# Editing a minibinder against a Bifidobacterium TrmB family regulator

The target is a TrmB family transcriptional regulator from Bifidobacterium.

Target sequence: MELIGPSVVVLMRQLNVFLGRHIREANMTASELMYLAPLYEEDGLTQERLSAVLAVNKAATARIVRKLESKNLVLRRTQMDDRRSKRIWLTPQAKALEPTIRGLRDEWDAYVTQGMTDEEVSFLERRLAHMAERAKQLNATQANE

Starting binder sequence: SDDLDELFDLADDQEDADYSDSVYESFDDAARAVLAKVEGLDNIEESAKVIIDALNSGILTEQQAKYLAQFAPLKTFWSNFSR

Predicted starting complex, target first:
């Protein structure tokens, strides 16, 4: 009888290696990728809104936005009606990366499920989601006895 | 001064980074408790505080801290980009 825990750990570590390698090949870092994700969902966010979405402090957001700007991945624009509020816009370079970044999930899933039927993959996805929810519930429980 | 900035410096330092099984296997009991806590967090600032406090107190080596520091922003990315 195999334990599921070791396989979950291996999968998580290998996913991290896969993502880290591919963003490195694209000349990106993990922090940059983290901050770009909300902009791909909604371009033109303010720094305040970006901070709120990611639940990060404003100083750290400002620093990363400057790094992204220096790499020509975003542009900051001052709003005409509020010079203290700037919106963050994806550049054409960052927009061109989006299909590649979205495709990473598809590439990973296709590789690790190779040799499984669609029915097997669907079953596995549902059971993994169930286990994940059970794990969250266990950790939220404060049973002392 | 800012745990999140320090976490990003660790995460984004790709020179000397080692994400192999040997780093993971180097975690002793105290370091594994930190790893488990970070794996359970879904807030990057909380993760940063936990990782940096553990590094500064000597619970984590620098290599172990780099391992965890990359994991947290990639997990956050995956959560916000998997729709």
């Amino acid at each position: 009888m195999e334990l599921i825990g070791p396989s979950v750990v291996v999968l998580m570590r290998q996913l991290n290696v896969f993502l880290g390698r591919h963003i490195r090949e694209a000349n990106m870092t993990a922090s940059e990728l983290m901050y770009l994700a909300p902009l791909y969902e909604e371009d033109g966010l303010t720094q305040e809104r970006l901070s709120a979405v990611l639940a990060v402090n404003k100083a750290a957001t400002a620093r990363i936005v400057r790094k992204l700007e220096s790499k020509n991945l975003v542009l900051r624009r001052t709003q005409m009606d509020d010079r203290r509020s700037k919106r963050i816009w994806l550049t054409p370079q960052a927009k061109a990366l989006e299909p590649t970044i979205r495709g990473l999930r598809d590439e990973w899933d296709a590789y690790v499920t190779q040799g499984m039927t669609d029915e097997e993959v669907s079953f596995l996805e549902r059971r993994l989601a169930h286990m994940a929810e059970r794990a969250k519930q266990l950790n939220a429980t404060q049973a002392n006895e | 001064s800012d745990d999140l900035d320090e976490l990003f410096d660790l995460a984004d330092d790709q020179e000397d980074a080692d994400y192999s099984d040997s780093v993971y296997e180097s975690f002793d009991d105290a370091a594994r408790a930190v790893l488990a806590k970070v794996e359970g967090l879904d807030n990057i600032e909380e993760s940063a505080k936990v990782i940096i406090d553990a590094l500064n107190s000597g619970i984590l080596t620098e290599q172990q801290a780099k391992y965890l520091a990359q994991f947290a922003p990639l997990k956050t990315f995956w959560s916000n980009f998997s729709r």

Every structure we discuss, and every gain, loss or tie, is a computed estimate rather than a measurement.

## D12G

Our first candidate carries D12G, and it ranks far lower than the starting design, which serves as our template until something outranks it. In the template, this aspartate in the binder's first helix hydrogen-bonds to the target's T29 and S31 and to the backbone of A30 and S31. It also forms a salt bridge with target K67.

With glycine, the complex cannot be modelled reliably, so we have no new contacts to inspect. Glycine has no side chain to accept those bonds and tends to loosen helices, so we have probably removed an anchor.

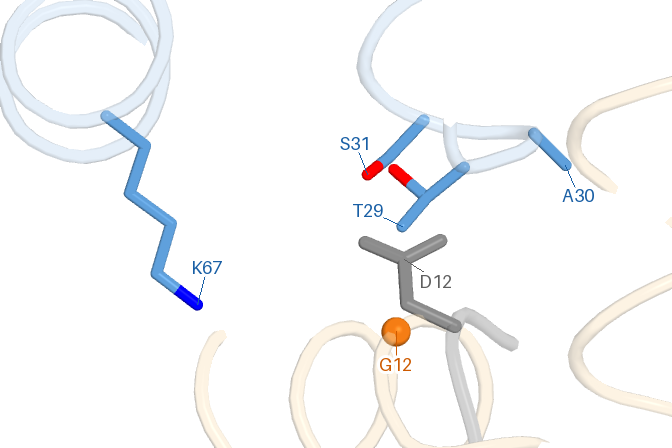
D12G is shown beside target T29, A30, S31 and K67, with the old side chain in gray, the new residue in orange and the target's residues in blue. Throughout, dashed lines are the polar contacts of just the one model drawn; a bond that most other predictions lack is treated as absent in the text.

## L74R

Next comes L74R, which is predicted to bind far worse than the template. The leucine belongs to the binder's fifth helix and rests against target N16, L19 and A30, a largely nonpolar spot. The arginine version yields no dependable arrangement of the two chains. A reasonable inference is that this spot can neither fit so long a side chain nor compensate for burying its charge.

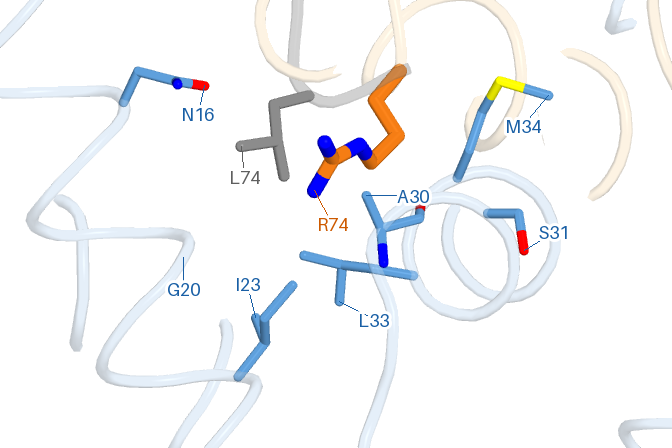
L74R is overlaid on the template's pose, among target residues including N16, I23, A30, L33 and M34.

## I44T

With I44T, we get a candidate expected to be a much weaker binder. I44, in the binder's fourth helix, lies against the target's M34. Threonine keeps the branched shape but is smaller and brings a hydroxyl, a poorer partner for methionine. The binding mode becomes uncertain, so we cannot tell whether the cost arises at M34 or within the binder's own fold.

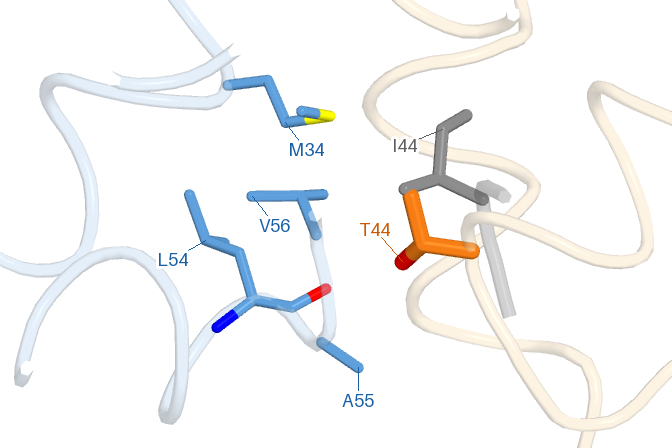
I44T is superimposed on the template's pose, next to target M34, L54, A55 and V56.

## E62K/T76V

The pair E62K/T76V ranks higher than the template. Both edits fall in the fifth helix. Position 62 makes no lasting contact with the target as either glutamate or lysine, while position 76 meets target M34 before and after. Valine replaces threonine's hydroxyl with a methyl group, which should suit that greasy neighbor.

Elsewhere, binder Y19 reaches target G20, while binder Y67 leaves target R13 and binder L74 leaves target N16. The valine is an appealing explanation, but the charge reversal comes with it, and we cannot divide the credit. We carry both edits forward in the new template.

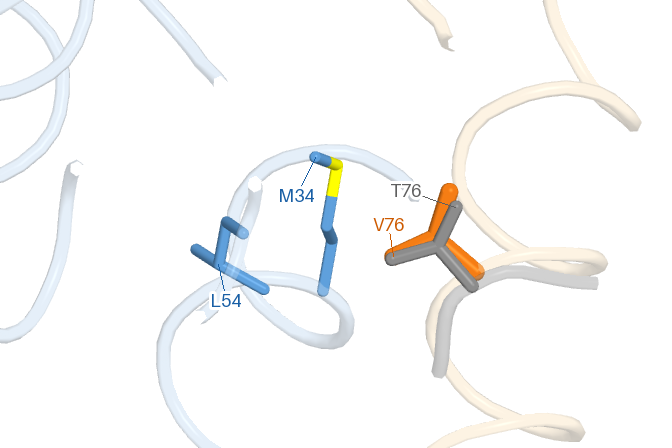
T76V is shown with target M34 and L54.

## F81L

Now we try F81L, and the candidate is predicted to bind better. In the loop at the binder's C-terminal end, the phenylalanine sits against target A37, Y40, I101 and R102, with a backbone hydrogen bond to R105. Leucine keeps these except, in this comparison, I101.

Its neighbor, binder S82, gains hydrogen bonds to target E41 and R102. Perhaps the smaller hydrophobic side chain still fills the pocket while letting the tail settle more comfortably. F81L joins the template.

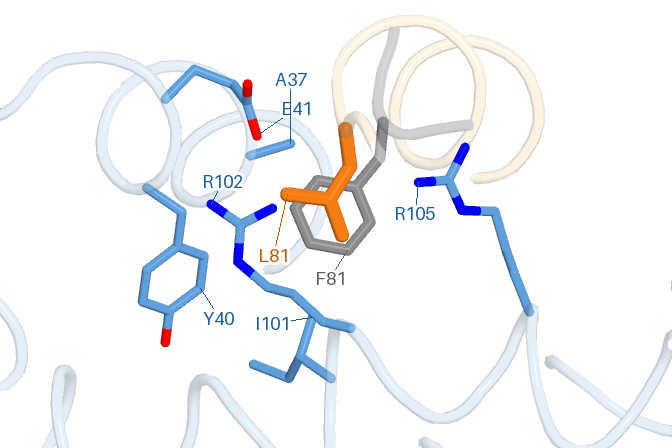
F81L is shown among target A37, Y40, E41, I101, R102 and R105.

## F8W/S82Q

F8W/S82Q is expected to be a weaker binder than the updated template. F8, in the first helix, nestles among target S31, M34, Y35 and I64, and tryptophan loses Y35. In the tail, glutamine lies against target E41 but gives up serine's side-chain hydrogen bond to it, along with the backbone bond to R105.

Notice also that binder D12 loses hydrogen bonds to target T29 and to the backbone of A30 and S31. The larger ring may be nudging the first helix out of place, though either edit could be responsible for the decline.

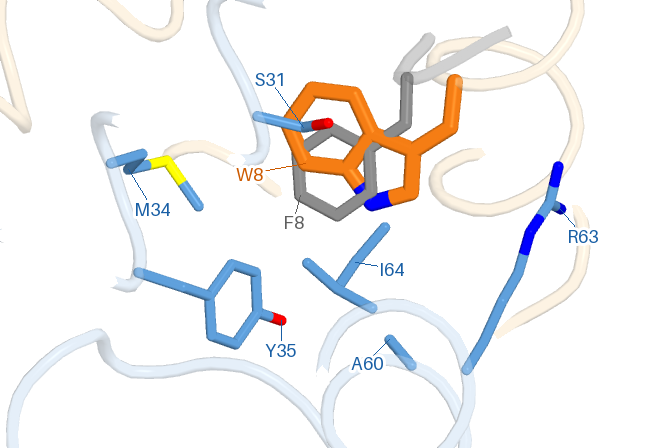
F8W is shown with target S31, M34, Y35, A60, R63 and I64.

## N43Q/E45L

The candidate with N43Q/E45L ranks far lower. Binder N43, in the loop before the fourth helix, only grazes target A55. E45, within that helix, leans on target V56 and hydrogen-bonds to both the side chain and the backbone of N57.

No trustworthy pose emerges after the edits. Leucine's side chain cannot make those hydrogen bonds, which makes E45L the likelier cause, although we never see it alone.

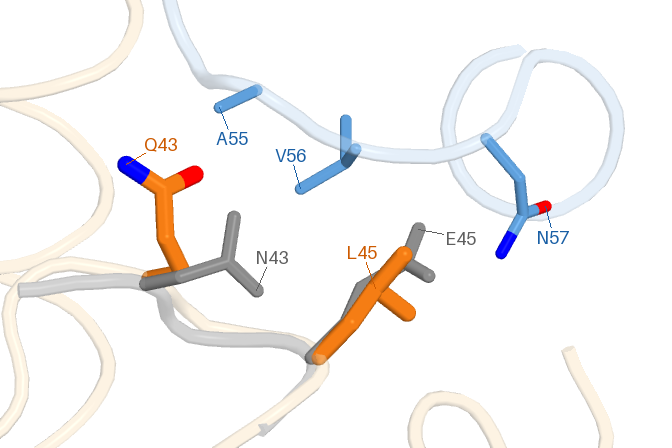
N43Q/E45L is laid over the template's pose, near target A55, V56 and N57.

## A17V/P73V

Two valines together, A17V/P73V, give a candidate expected to be a stronger binder. In the loop after the first helix, position 17 goes from brushing target R24 to hydrogen-bonding with it through the backbone. In the fifth helix, valine keeps proline's contacts with target A30 and M34, and it restores a backbone NH that could steady the helix.

Binder Y19 also gains a backbone hydrogen bond to target R21, and binder D12 settles against target S31. These gains may outweigh a new, presumably repulsive approach between binder R32 and target R13. Neither valine is tested separately, and both enter the template.

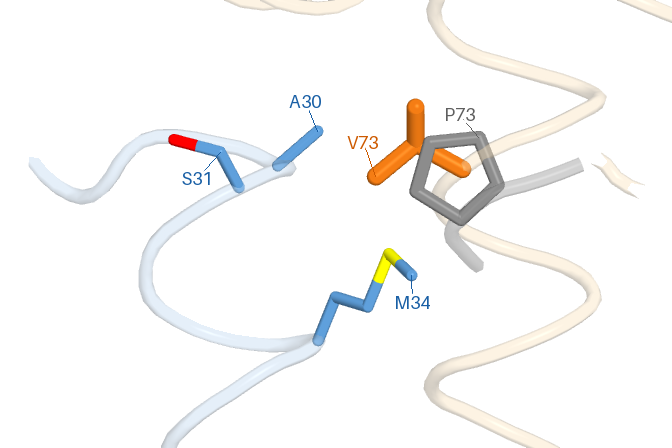
P73V is shown beside target A30, S31 and M34.

## D21E

D21E leaves the ranking essentially unchanged. This residue in the binder's second helix hydrogen-bonds to the target's Q14 whether it is aspartate or glutamate. The extra methylene seems easy to accommodate, and we keep the template as it is.

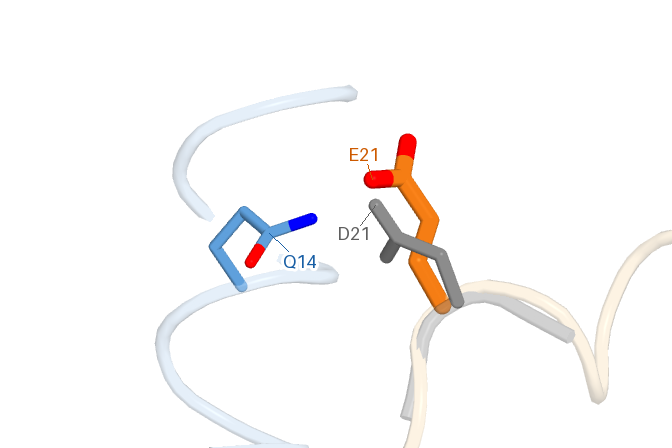
D21E is shown with target Q14.

## D5Y/F77L

For D5Y/F77L, the prediction is worse binding. In the first helix, D5 forms a salt bridge and a backbone hydrogen bond with target R63. Tyrosine trades these for simple contact with A59, A60 and R63. In the fifth helix, F77 spans target L33, A37 and I101, whereas leucine reaches L33 and M34.

The binder's Q14 and V17 also lose hold of target R24. The smaller side chain at 77 may leave a hydrophobic pocket underfilled, but this pair cannot separate that from the effect of the tyrosine.

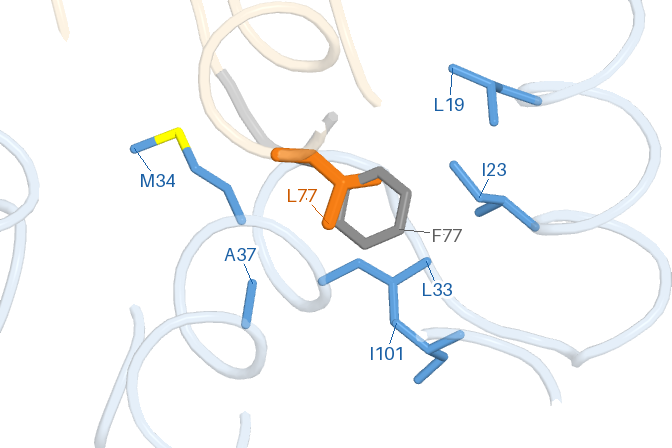
F77L is shown among target L19, I23, L33, M34, A37 and I101.

## L81R

Returning to the tail, we find that L81R ranks lower. In the current template, the leucine contacts target A37, Y40, I101 and R102, and its backbone bonds to R105. Arginine abandons all of these and makes only glancing contact with target E125.

Binder F77 picks up a backbone bond to R105, but other contacts fade, including those of binder Q14 with target R24 and binder Y19 with target R21. A hydrophobic pocket flanked by arginines is plausibly a poor home for another positive charge.

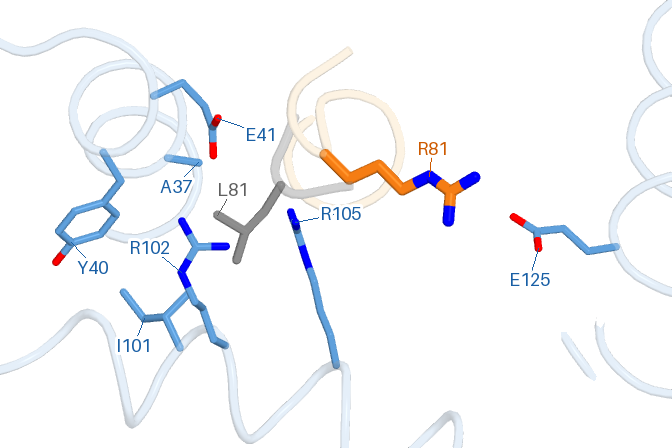
L81R is shown with target A37, Y40, E41, I101, R102, R105 and E125.

## Y67E/F71I

Y67E/F71I is predicted to bind about as well as the template. Both edits remove aromatic rings from the fifth helix. Glutamate loses the tyrosine's hydrogen bond to target N16, and isoleucine stays against N16 but no longer reaches target M12. Binder V17's bond to target R24 disappears as well. These contacts appear to be dispensable, at least in this combination, but a tie does not replace the template.

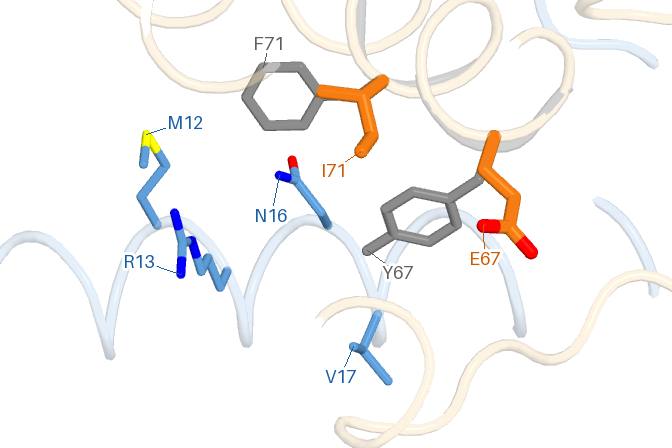
Y67E/F71I is shown beside target M12, R13, N16 and V17.

## L4V/L81M

With L4V/L81M, the candidate ranks roughly level with the template. Near the start of the first helix, valine keeps target A60 but loses V56, which the binder's F8 and I44 now touch instead. Methionine at 81 holds on to target A37, I101 and R102, though not to Y40 or the backbone bond with R105. Both positions stay hydrophobic, which may be why the shuffle costs so little.

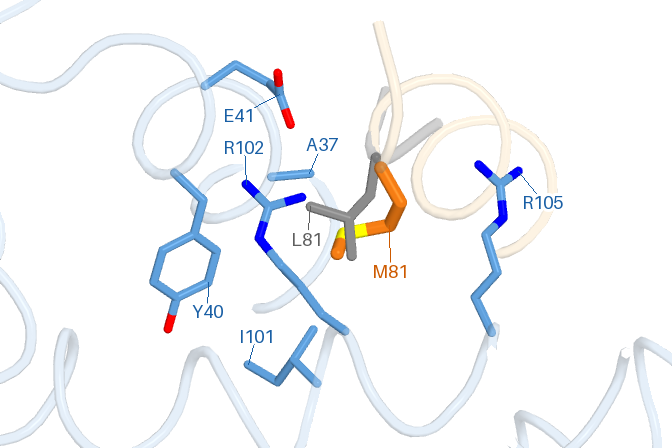
L81M is shown among target A37, Y40, E41, I101, R102 and R105.

## S82N

S82N makes no appreciable difference to predicted binding. In the present template, this tail serine only skims target R105, and asparagine skims E41 and R105. Binder L81 slips from target Y40, and binder Y19 loses its backbone bond to target R21, without evident cost. Position 82 now seems peripheral enough to accept either small polar residue.

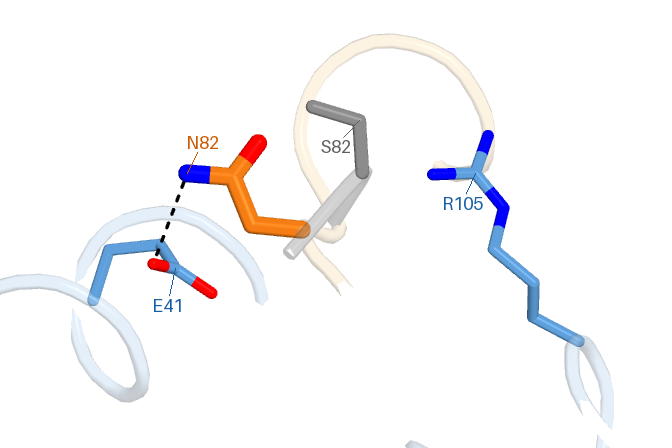
S82N is shown with target E41 and R105.

## D5K

The charge reversal D5K is expected to be about as strong a binder as the template. Lysine still lies along target R63, but the aspartate's salt bridge and backbone hydrogen bond are gone. An exposed ion pair often contributes little, and binder D9 offers R63 another partner.

Think back to D5Y/F77L. Losing this salt bridge now looks like an unlikely explanation for that result, leaving the tyrosine's bulk or the edit at 77 as possibilities.

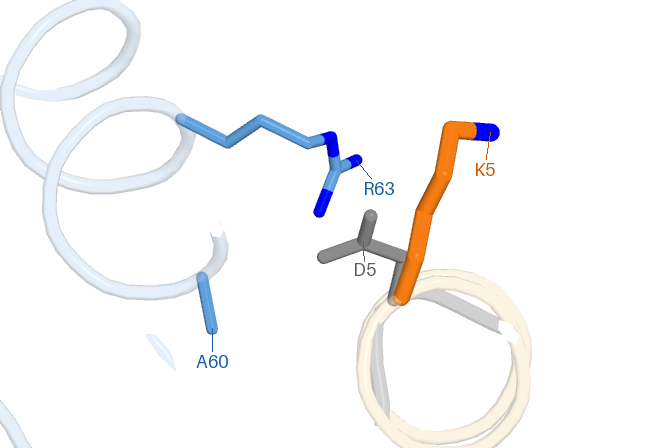
D5K is shown beside target A60 and R63.

## L4K/L81K

Two lysines, L4K/L81K, produce a candidate predicted to bind far worse. Position 4 leaves the nonpolar pair of target V56 and A60 for N57, and position 81 makes no persistent contact with the target. Binder F8 and I44 move onto target V56, but F8 loses target Y35, and binder E45 loses its bond to the backbone of target N57.

These same two positions tolerate valine and methionine, so charge is the likely problem. The lysine at 81 echoes L81R, though we cannot say how much each edit costs.

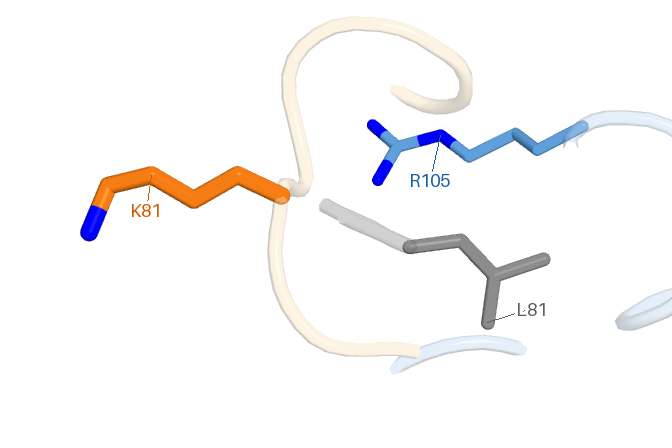
L81K is shown near target R105, with the template binder overlaid on the candidate's pose.

## D12P

D12P ranks far lower than the template. The aspartate's hydrogen bonds to target S31 and the backbone of A30 and S31 vanish, and proline makes only faint contact with T29 and A30. Binder D13 moves against target T29, but the following loop loses contacts with target R21 and R24.

Proline may also distort the first helix. What it shares with glycine is the missing carboxylate, which supports our reading of D12 as an anchor.

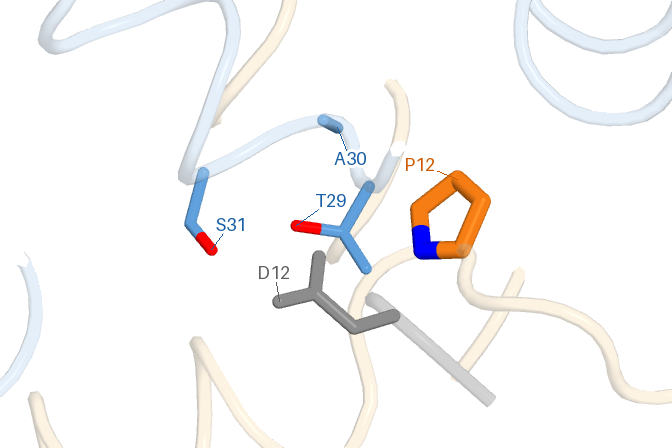
D12P is shown with target T29, A30 and S31.

## D21K/R83P

D21K/R83P neither raises nor lowers the ranking appreciably. Lysine at 21 gives up the hydrogen bond to target Q14, and the binder's terminal residue exchanges a light touch on target R102 for one on R105. Binder F77 gains target L19, while binder Q14 loses target R24. Both edited positions appear to contribute little, and the template stands.

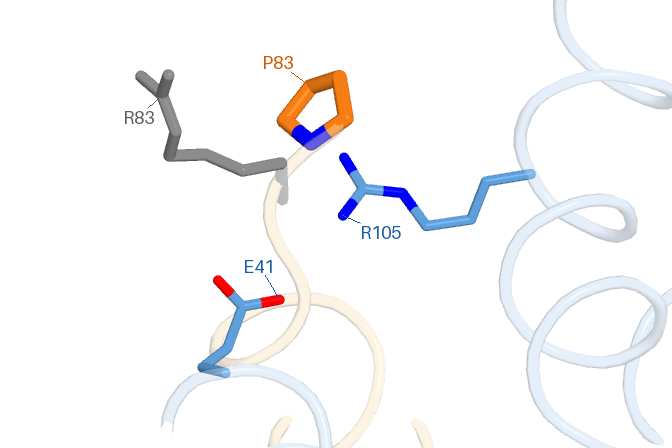
R83P is shown beside target E41 and R105.

## The resulting design

The best design overall is the template we reach with A17V/P73V, carrying A17V/E62K/P73V/T76V/F81L relative to the start. It ranks far higher than the starting design, and its interface is predicted with confidence.

Final binder sequence: SDDLDELFDLADDQEDVDYSDSVYESFDDAARAVLAKVEGLDNIEESAKVIIDALNSGILTKQQAKYLAQFAVLKVFWSNLSR

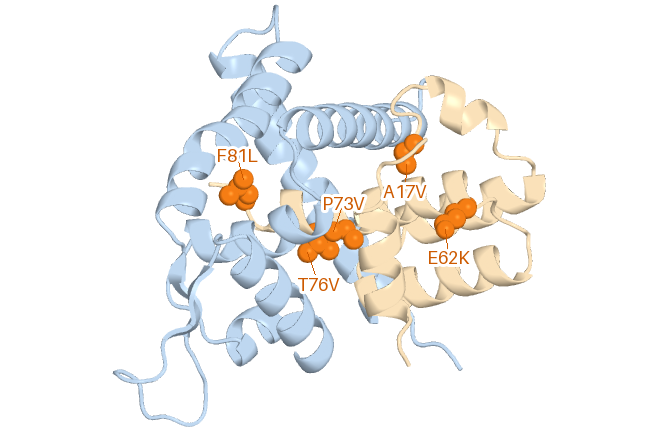
The whole final complex is shown with the target in pale blue, the binder in pale orange and the side chains that differ from the start as orange spheres.

## What this target wants from a binder

The predictions favor a hydrophobic center held in place by a few polar anchors. Around target M34, the binder presents F8, I44, V73 and V76, while L74 and F77 cover the neighboring surface from target L19 and A30 to I101. Keep these nonpolar, and in particular avoid threonine at 44 and arginine at 74. Tryptophan at 8 and leucine at 77 also warrant caution, though each appears only in a paired edit.

At binder position 81, the predictions favor a medium-sized hydrophobic side chain for the pocket formed by target A37, Y40, I101 and R102. Leucine outranks phenylalanine, methionine appears tolerated, and the candidates with arginine or lysine rank lower. Position 4 is probably best kept hydrophobic too.

Among the polar contacts, the strongest case is for binder D12, whose carboxylate meets the target around A30 and S31 and which neither glycine nor proline can replace. Binder E45, bonded to target N57, is probably another anchor. Binder positions 5, 21, 67, 71, 82 and 83 look more forgiving, so the predictions favor protecting the anchors and the hydrophobic fit over preserving every salt bridge or hydrogen bond at the rim.